The target was a DUF4352 domain-containing protein from Eubacteriales.

Target sequence: MLEKVGFELGEKKYVCISVRSTNGKPFDVTSAKYVLRNGEQEENLGTCEIMQKSDTETLLSALIQPMIKGGSYTLEFTYEIPPEILKHEVRIYVS

Starting nanobody, numbered sequentially along the chain: QVQLVESGGGLVQAGGSLRLSCAASGITTRLYSMAWYRQDPGKQRALVARIYGENIMIYDDSVKGRFTISRDNAKNTVHLQMNSLKPEDTAVYYCNAYDDVTDEEYWGQGTQVTVSS

A model of the two together, with the target as the first chain:
């Protein structure tokens, strides 16, 4: 289920996702990046902070400040758990 | 009728920790989001942290790395682990929940957190 995260225009906040092992096996995220898009326009991008909470849970954090009102924003996380490259998308609404 | 009940507030010295908890009753479905807000005297409530589902979180810049929001959807409970507390963290903290199916927002009564130097 795709969650829609709310911002007020001008807010600068961390958006964090939790990546969890579904089979109890340990994993490492070796890299993570994010892209904030408004429609097709890339408004902001960068490297995520990676915080390993446990052998089976890692937090990925992106600091964003959407500058345009509306509901066209997506925040895409791309992260590596070698040999896999994985993606997660968060929808953002700016009021 | 939905009720949010906070617990875990109190008086603590700077550098200490508190864990706030909030339980929702009167609802059997998953709440879309749950959150903690704070209110300083004479000011509007401000978002501290919000969690969507179990794995998408928003943190205010001032608490990132010190506070951790989590929730147990099976129990409709939300927690705020507050570490490395500072005197400026002193405020009334309110639990908030949003049900996107009904477009209803719910608030708790608040719990006082006081951090002494």
């Amino acid at each position: 289920m795709l969650e829609k995260v709310g911002f007020e225009l001008g807010e600068k906040k961390y958006v964090c996702i939790s990546v969890r092992s579904t089979n109890g096996k340990p994993f490492d995220v070796t890299s993570a990046k994010y892209v904030l898009r408004n429609g097709e326009q890339e408004e902001n991008l960068g490297t995520c902070e990676i915080m390993q909470k446990s052998d089976t849970e890692t937090l990925l954090s992106a600091l964003i400040q959407p500058m345009i009102k509306g509901g066209s924003y997506t925040l895409e996380f791309t992260y590596e758990i070698p040999p896999e490259i994985l993606k997660h998308e968060v929808r953002i609404y700016v009021s | 009728q939905v009720q949010l009940v906070e617990s875990g507030g109190g008086l603590v010295q700077a550098g200490g920790s508190l864990r706030l908890s909030c339980a929702a009753s009167g609802i059997t479905t998953r709440l879309y989001s749950m959150a903690w807000y704070r209110q300083d005297p004479g000011k509007q409530r401000a978002l501290v942290a919000r969690i969507y589902g179990e794995n998408i979180m928003i943190y205010d810049d001032s608490v990132k790395g010190r506070f951790t929001i989590s929730r147990d959807n099976a129990k409709n409970t939300v927690h705020l682990q507050m570490n490395s507390l500072k005197p400026e963290d002193t405020a009334v903290y309110y639990c908030n929940a949003y049900d996107d199916v009904t477009d209803e927002e719910y608030w708790g009564q608040g719990t006082q957190v006081t951090v002494s130097s």

All structures and binding outcomes here were predictions, with no affinity measurements behind them.

## Step 1: Y32M/Y59E

In the binder's CDR1, Tyr32 hydrogen-bonded to the backbone of target Lys4. In CDR2, Tyr59 paired its backbone with target Tyr14 and lay against Cys16. The double substitution greatly underperformed the starting design in silico. No reliable binding pose emerged, and either lost tyrosine could have been responsible.

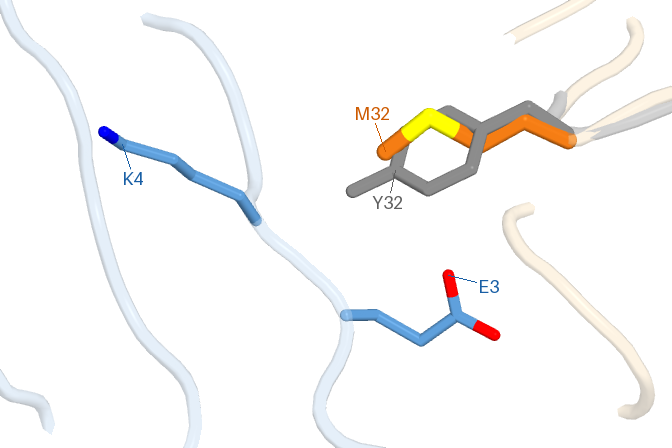
Y32M overlaid on the earlier pose near Glu3 and Lys4, with the old side chain gray, the new one orange and target residues blue. Throughout, dashed lines are the polar contacts of just the one model drawn; a bond that most other predictions lack is treated as absent in the text.

## Step 2: G53N

Gly53 in CDR2 only grazed target Glu3. The modelled interface was essentially unchanged, so the starting design stayed. Asn53 rested against Glu3 and binder Thr68 gained a hydrogen bond to target Lys53, but Tyr59 lost its backbone bond to target Tyr14. Gains and loss may have cancelled.

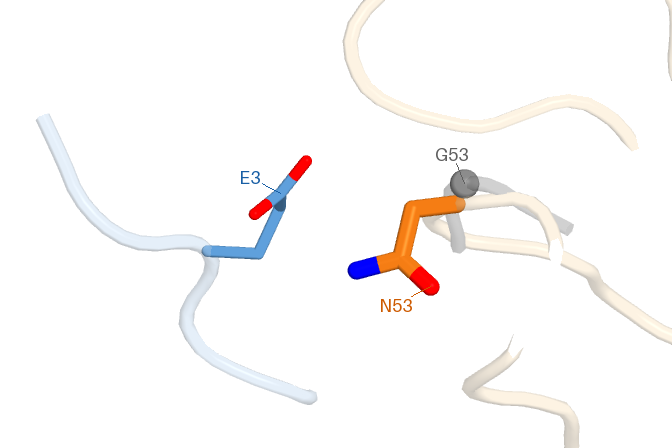
G53N beside target Glu3.

## Step 3: I58T

Ile58 in CDR2 packed against target Val5, Lys13 and Val15. With threonine, the modelled interface improved, making this the best design so far. Thr58 kept Lys13 and Val15 but gave up Val5. A smaller, more polar side chain may have fitted more comfortably beside the paired backbones.

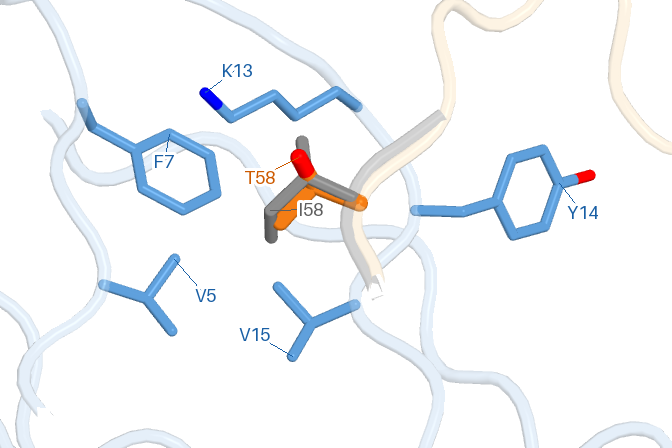
I58T among target Val5, Phe7, Lys13, Tyr14 and Val15.

## Step 4: Y52I/E54T

In CDR2, Tyr52 leaned on target Val5 and hydrogen-bonded to the Gly6 backbone, while the backbone of Glu54 bonded to target Arg20. The variant fell far below the best design so far in silico and could not be placed convincingly. Isoleucine's lack of a hydroxyl was a plausible cause, though E54T may have contributed.

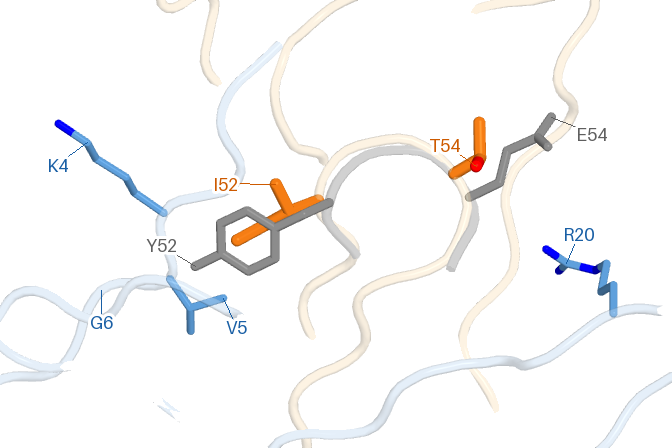
Y52I/E54T overlaid on the earlier pose near target Lys4, Val5, Gly6 and Arg20.

## Step 5: T29F/N55S

Thr29 in CDR1 had no stable target contact, and Asn55 in CDR2 paired its backbone with target Ser18. This combination outperformed the I58T design in silico and was carried forward. Ser55 kept the backbone bond, Phe29 formed no lasting contact, and binder Tyr32 let go of target Met1 and Lys4. The contacts did not explain the gain, and neither substitution could be credited alone.

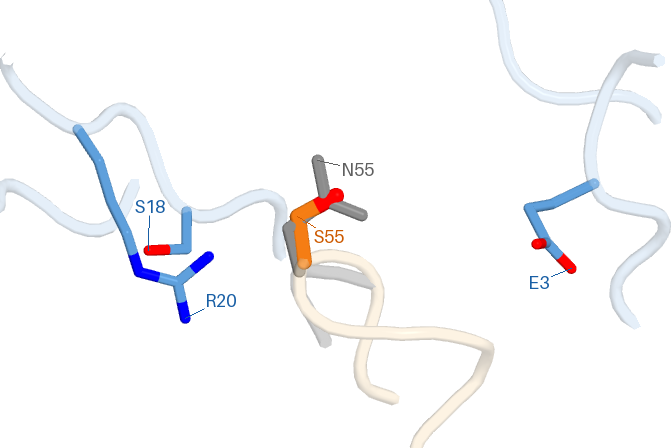
N55S near target Glu3, Ser18 and Arg20.

## Step 6: Y52F/G53S

Binder Tyr52 now packed against target Lys4 and Val5 and still bonded to Gly6, while Gly53 brushed Glu3. The modelled interface deteriorated sharply. Phe52 retained only Val5, although Ser53 hydrogen-bonded to Glu3. Removing the tyrosine hydroxyl probably cost more than the serine's bond returned.

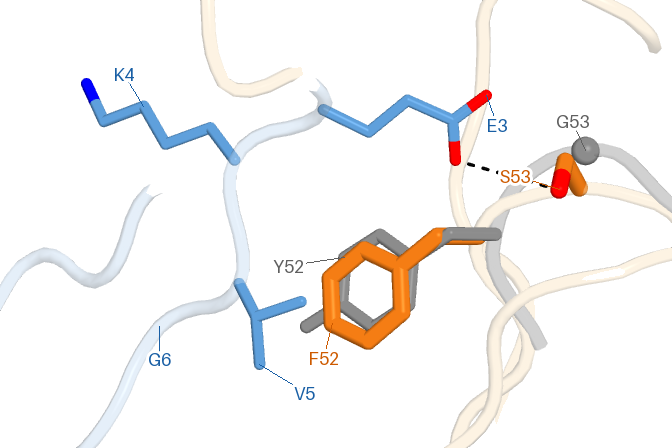
Y52F/G53S beside target Glu3, Lys4, Val5 and Gly6.

## Step 7: Y52I

This step changed only binder Tyr52, with its packing on target Lys4 and Val5 and its bond to Gly6. Isoleucine underperformed by a wide margin in silico. It touched target Leu2 and Val5, and binder Thr58 also reached Val5, but the Gly6 bond was gone. Hydrophobic contact apparently could not replace a ring that held a hydroxyl against the target backbone.

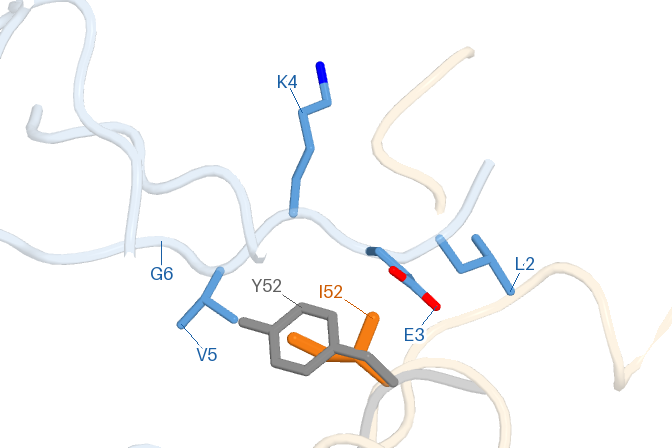
Y52I along target Leu2 through Gly6.

## Step 8: Y52R/Y59L

Both CDR2 tyrosines were replaced: Tyr52, which met target Lys4, Val5 and Gly6, and Tyr59, which met Tyr14 and Cys16. A severe deterioration of the modelled interface followed, leaving no dependable pose. Arginine can donate hydrogen bonds, but its flexible, charged side chain may have suited Val5 poorly. Leucine's share was unknown.

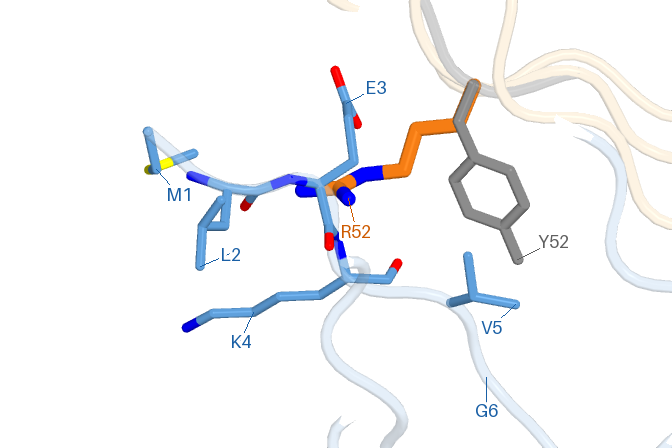
Y52R overlaid on the earlier pose along target Met1 through Gly6.

## Step 9: I56K/Y59I

Ile56 in CDR2 sat against target Glu3 and Val90, and Tyr59 adjoined target Tyr14 and Cys16. In silico, the pair badly underperformed the best design so far. Its position on the target was unresolved. A charge beside nonpolar Val90, loss of the ring over Cys16, or both might have been the reason.

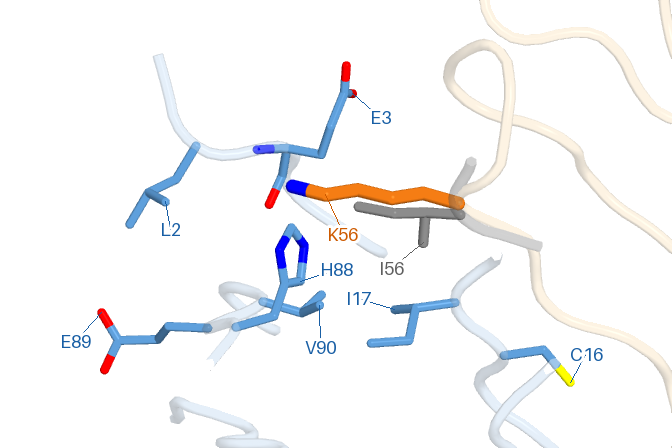
I56K overlaid on the earlier pose near target Glu3, Ile17, His88 and Val90.

## Step 10: G53S/I56L

Binder Gly53 lightly touched target Glu3, and Ile56 contacted Glu3 and Val90. Here the modelled interface deteriorated greatly, with no trustworthy pose. Leucine preserves hydrophobicity but branches differently, so shape may have mattered. Serine could also have restricted a turn that glycine allowed, although asparagine had been tolerated there.

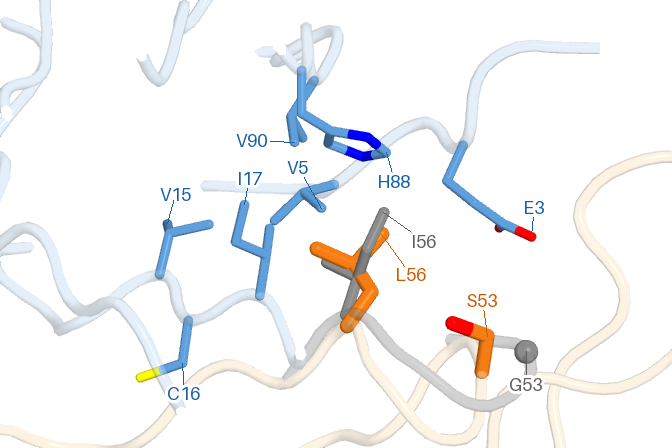
G53S/I56L overlaid on the earlier pose near target Glu3, Val5, Ile17 and Val90.

## Step 11: S55D/T58I

Binder Ser55 shared a backbone bond with target Ser18, and Thr58 rested on Lys13 and Val15. The variant underperformed heavily in silico. Asp55 kept the bond and added a salt bridge to target Arg20, while Ile58 packed against Val5, Phe7 and Lys13. Binder Leu47 reached Lys13, but Ile56 left Glu3. The bulkier residue 58 may have shifted the loop, outweighing the new charge pair.

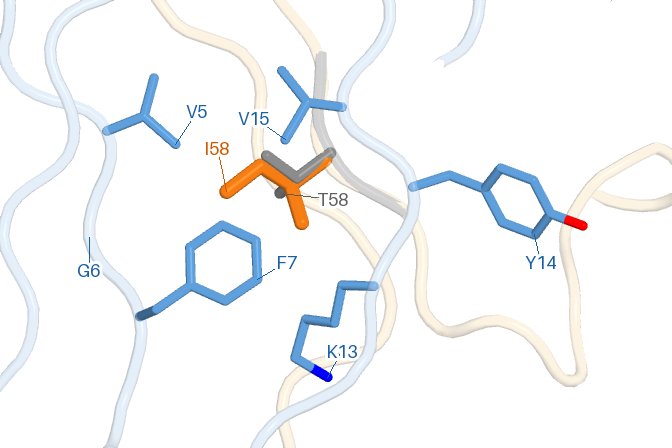
T58I among target Val5, Phe7, Lys13 and Val15.

## Step 12: Y52V/G53K

Binder Tyr52 spanned target Lys4 to Gly6, while Gly53 had only marginal contact with Glu3. The modelled interface deteriorated drastically, and no credible pose remained. Valine had neither tyrosine's reach nor its hydroxyl, and any attraction between the new lysine and target Glu3 apparently did not compensate.

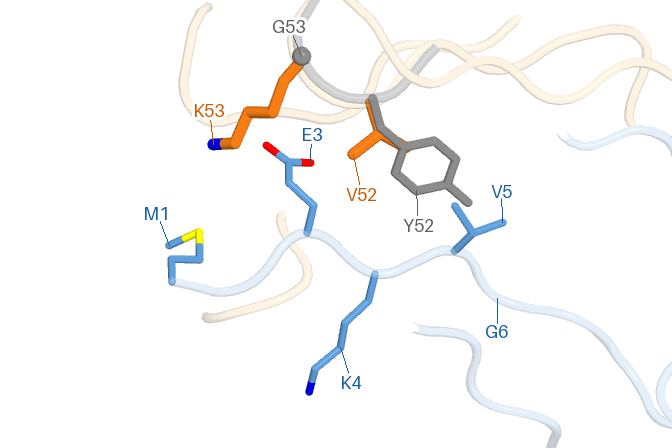
Y52V/G53K near target Met1, Glu3, Lys4, Val5 and Gly6.

## Step 13: S55R/Y59Q

Binder Ser55 and Tyr59 paired their backbones with target Ser18 and Tyr14, respectively, and Tyr59 also covered Cys16. These substitutions underperformed severely in silico, leaving the binding mode uncertain. Both replacements could in principle make the backbone bonds, which suggested a side-chain problem, such as arginine near target Arg20 or the missing ring.

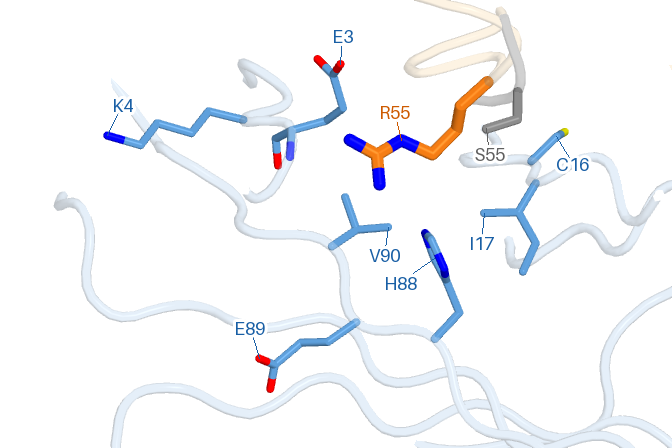
S55R overlaid on the earlier pose near target Glu3, Cys16, Ile17 and Val90.

## Step 14: Y52H/I56V

Binder Tyr52 engaged target Lys4, Val5 and Gly6, and Ile56 engaged Glu3 and Val90. The result was a much poorer modelled interface. Val56 preserved its contacts, whereas His52 held only Val5. Histidine was probably too short to reach the Gly6 backbone, though a cost from valine could not be excluded.

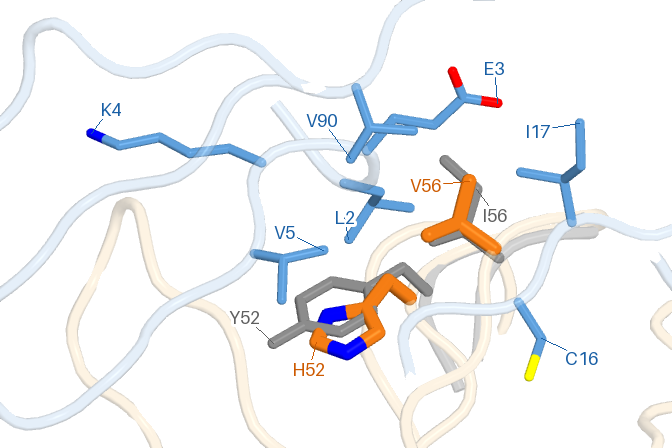
Y52H/I56V near target Glu3, Lys4, Val5 and Val90.

## Step 15: M57T/T58L

Met57 in CDR2 paired its backbone with target Cys16 and packed against Cys16 and Leu59. Its neighbour Thr58 touched target Lys13 and Val15. The variant substantially underperformed in silico and found no well-defined pose. Threonine may have been too short to reach Leu59, or leucine too bulky at position 58.

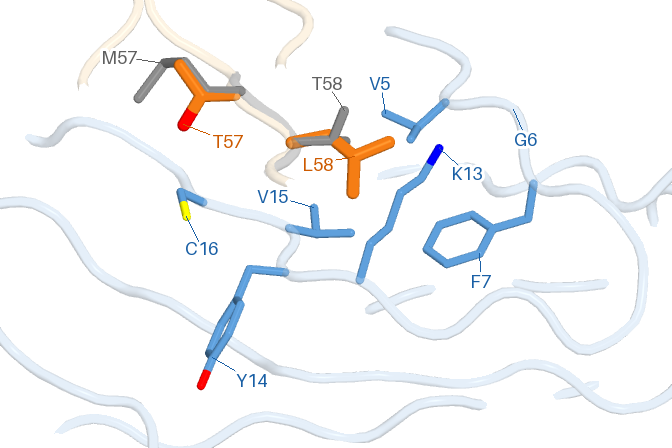
M57T/T58L overlaid on the earlier pose near target Val5, Lys13, Val15 and Cys16.

## Step 16: D99S/V101D

Neither Asp99 nor Val101, both in CDR3, contacted the target consistently. The modelled interface improved, and the variant became the best design so far. Ser99 still made no steady contact and Asp101 only skimmed target Met1. Moving the negative charge may have acted indirectly, but the contacts offered no clear explanation.

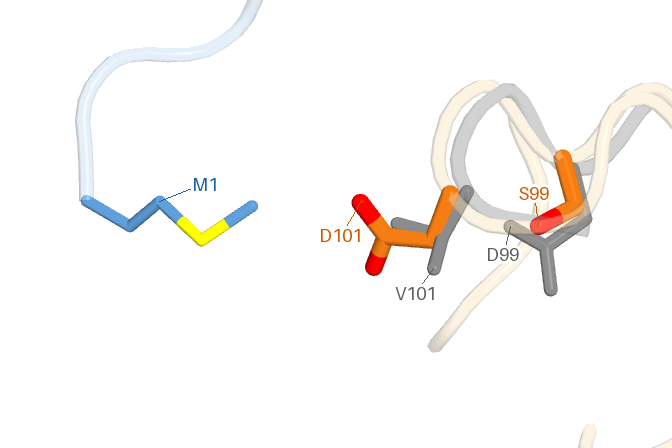
D99S/V101D near target Met1.

## Step 17: T58I

Binder Thr58 lay against target Lys13 and Val15. Restoring isoleucine alone made the design underperform dramatically in silico. Ile58 added contact with target Val5, but framework Lys64 lost its packing on target Cys16 and its hydrogen bond to target Ser61. The larger side chain may have nudged the binder out of position, consistent with steps 3 and 11.

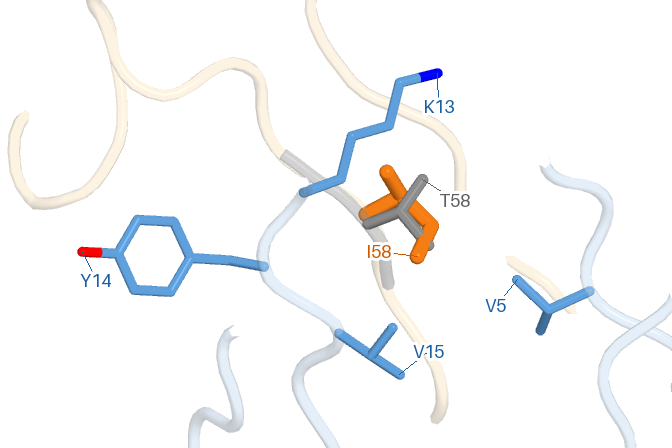
T58I among target Val5, Lys13, Tyr14 and Val15.

## What the predictions favored

The best design overall came from step 16 and carried T29F/N55S/I58T/D99S/V101D. It far outperformed the start in silico, with a confidently predicted interface.

Final sequence: QVQLVESGGGLVQAGGSLRLSCAASGITFRLYSMAWYRQDPGKQRALVARIYGESIMTYDDSVKGRFTISRDNAKNTVHLQMNSLKPEDTAVYYCNAYSDDTDEEYWGQGTQVTVSS

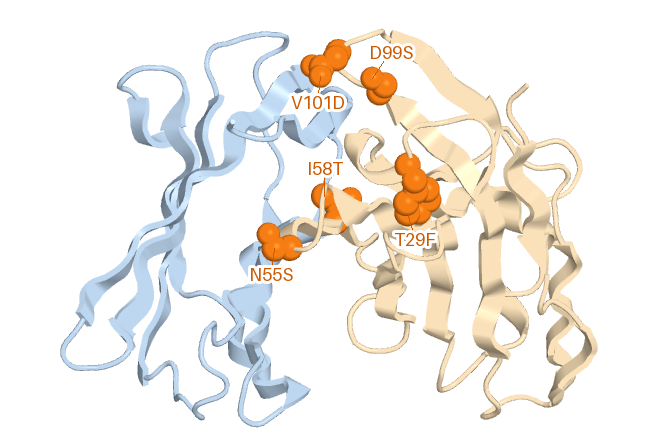
The final complex, with the target pale blue, the binder pale orange and side chains differing from the start as orange spheres.

The predictions favored a CDR2 running along the target strand, with the backbones of binder Ser55, Met57 and Tyr59 bonded to target Ser18, Cys16 and Tyr14, and that of Glu54 to Arg20. Framework Lys64 added packing on target Tyr14 and Cys16, a salt bridge to Glu49 and a hydrogen bond to Ser61.

The clearest side-chain preferences were tyrosine at binder position 52, covering target Val5 and bonding to Gly6, and small, polar threonine at 58, against Lys13 and Val15. The best model also had compact serine at 55, hydrophobic isoleucine at 56 against Val90, long nonpolar methionine at 57 against Cys16 and Leu59, and aromatic tyrosine at 59 over Cys16. Evidence for those was weaker, since they were only changed in pairs.

The predictions argued against replacing Tyr52, enlarging residue 58, or assuming that an added salt bridge or hydrophobic contact would strengthen binding.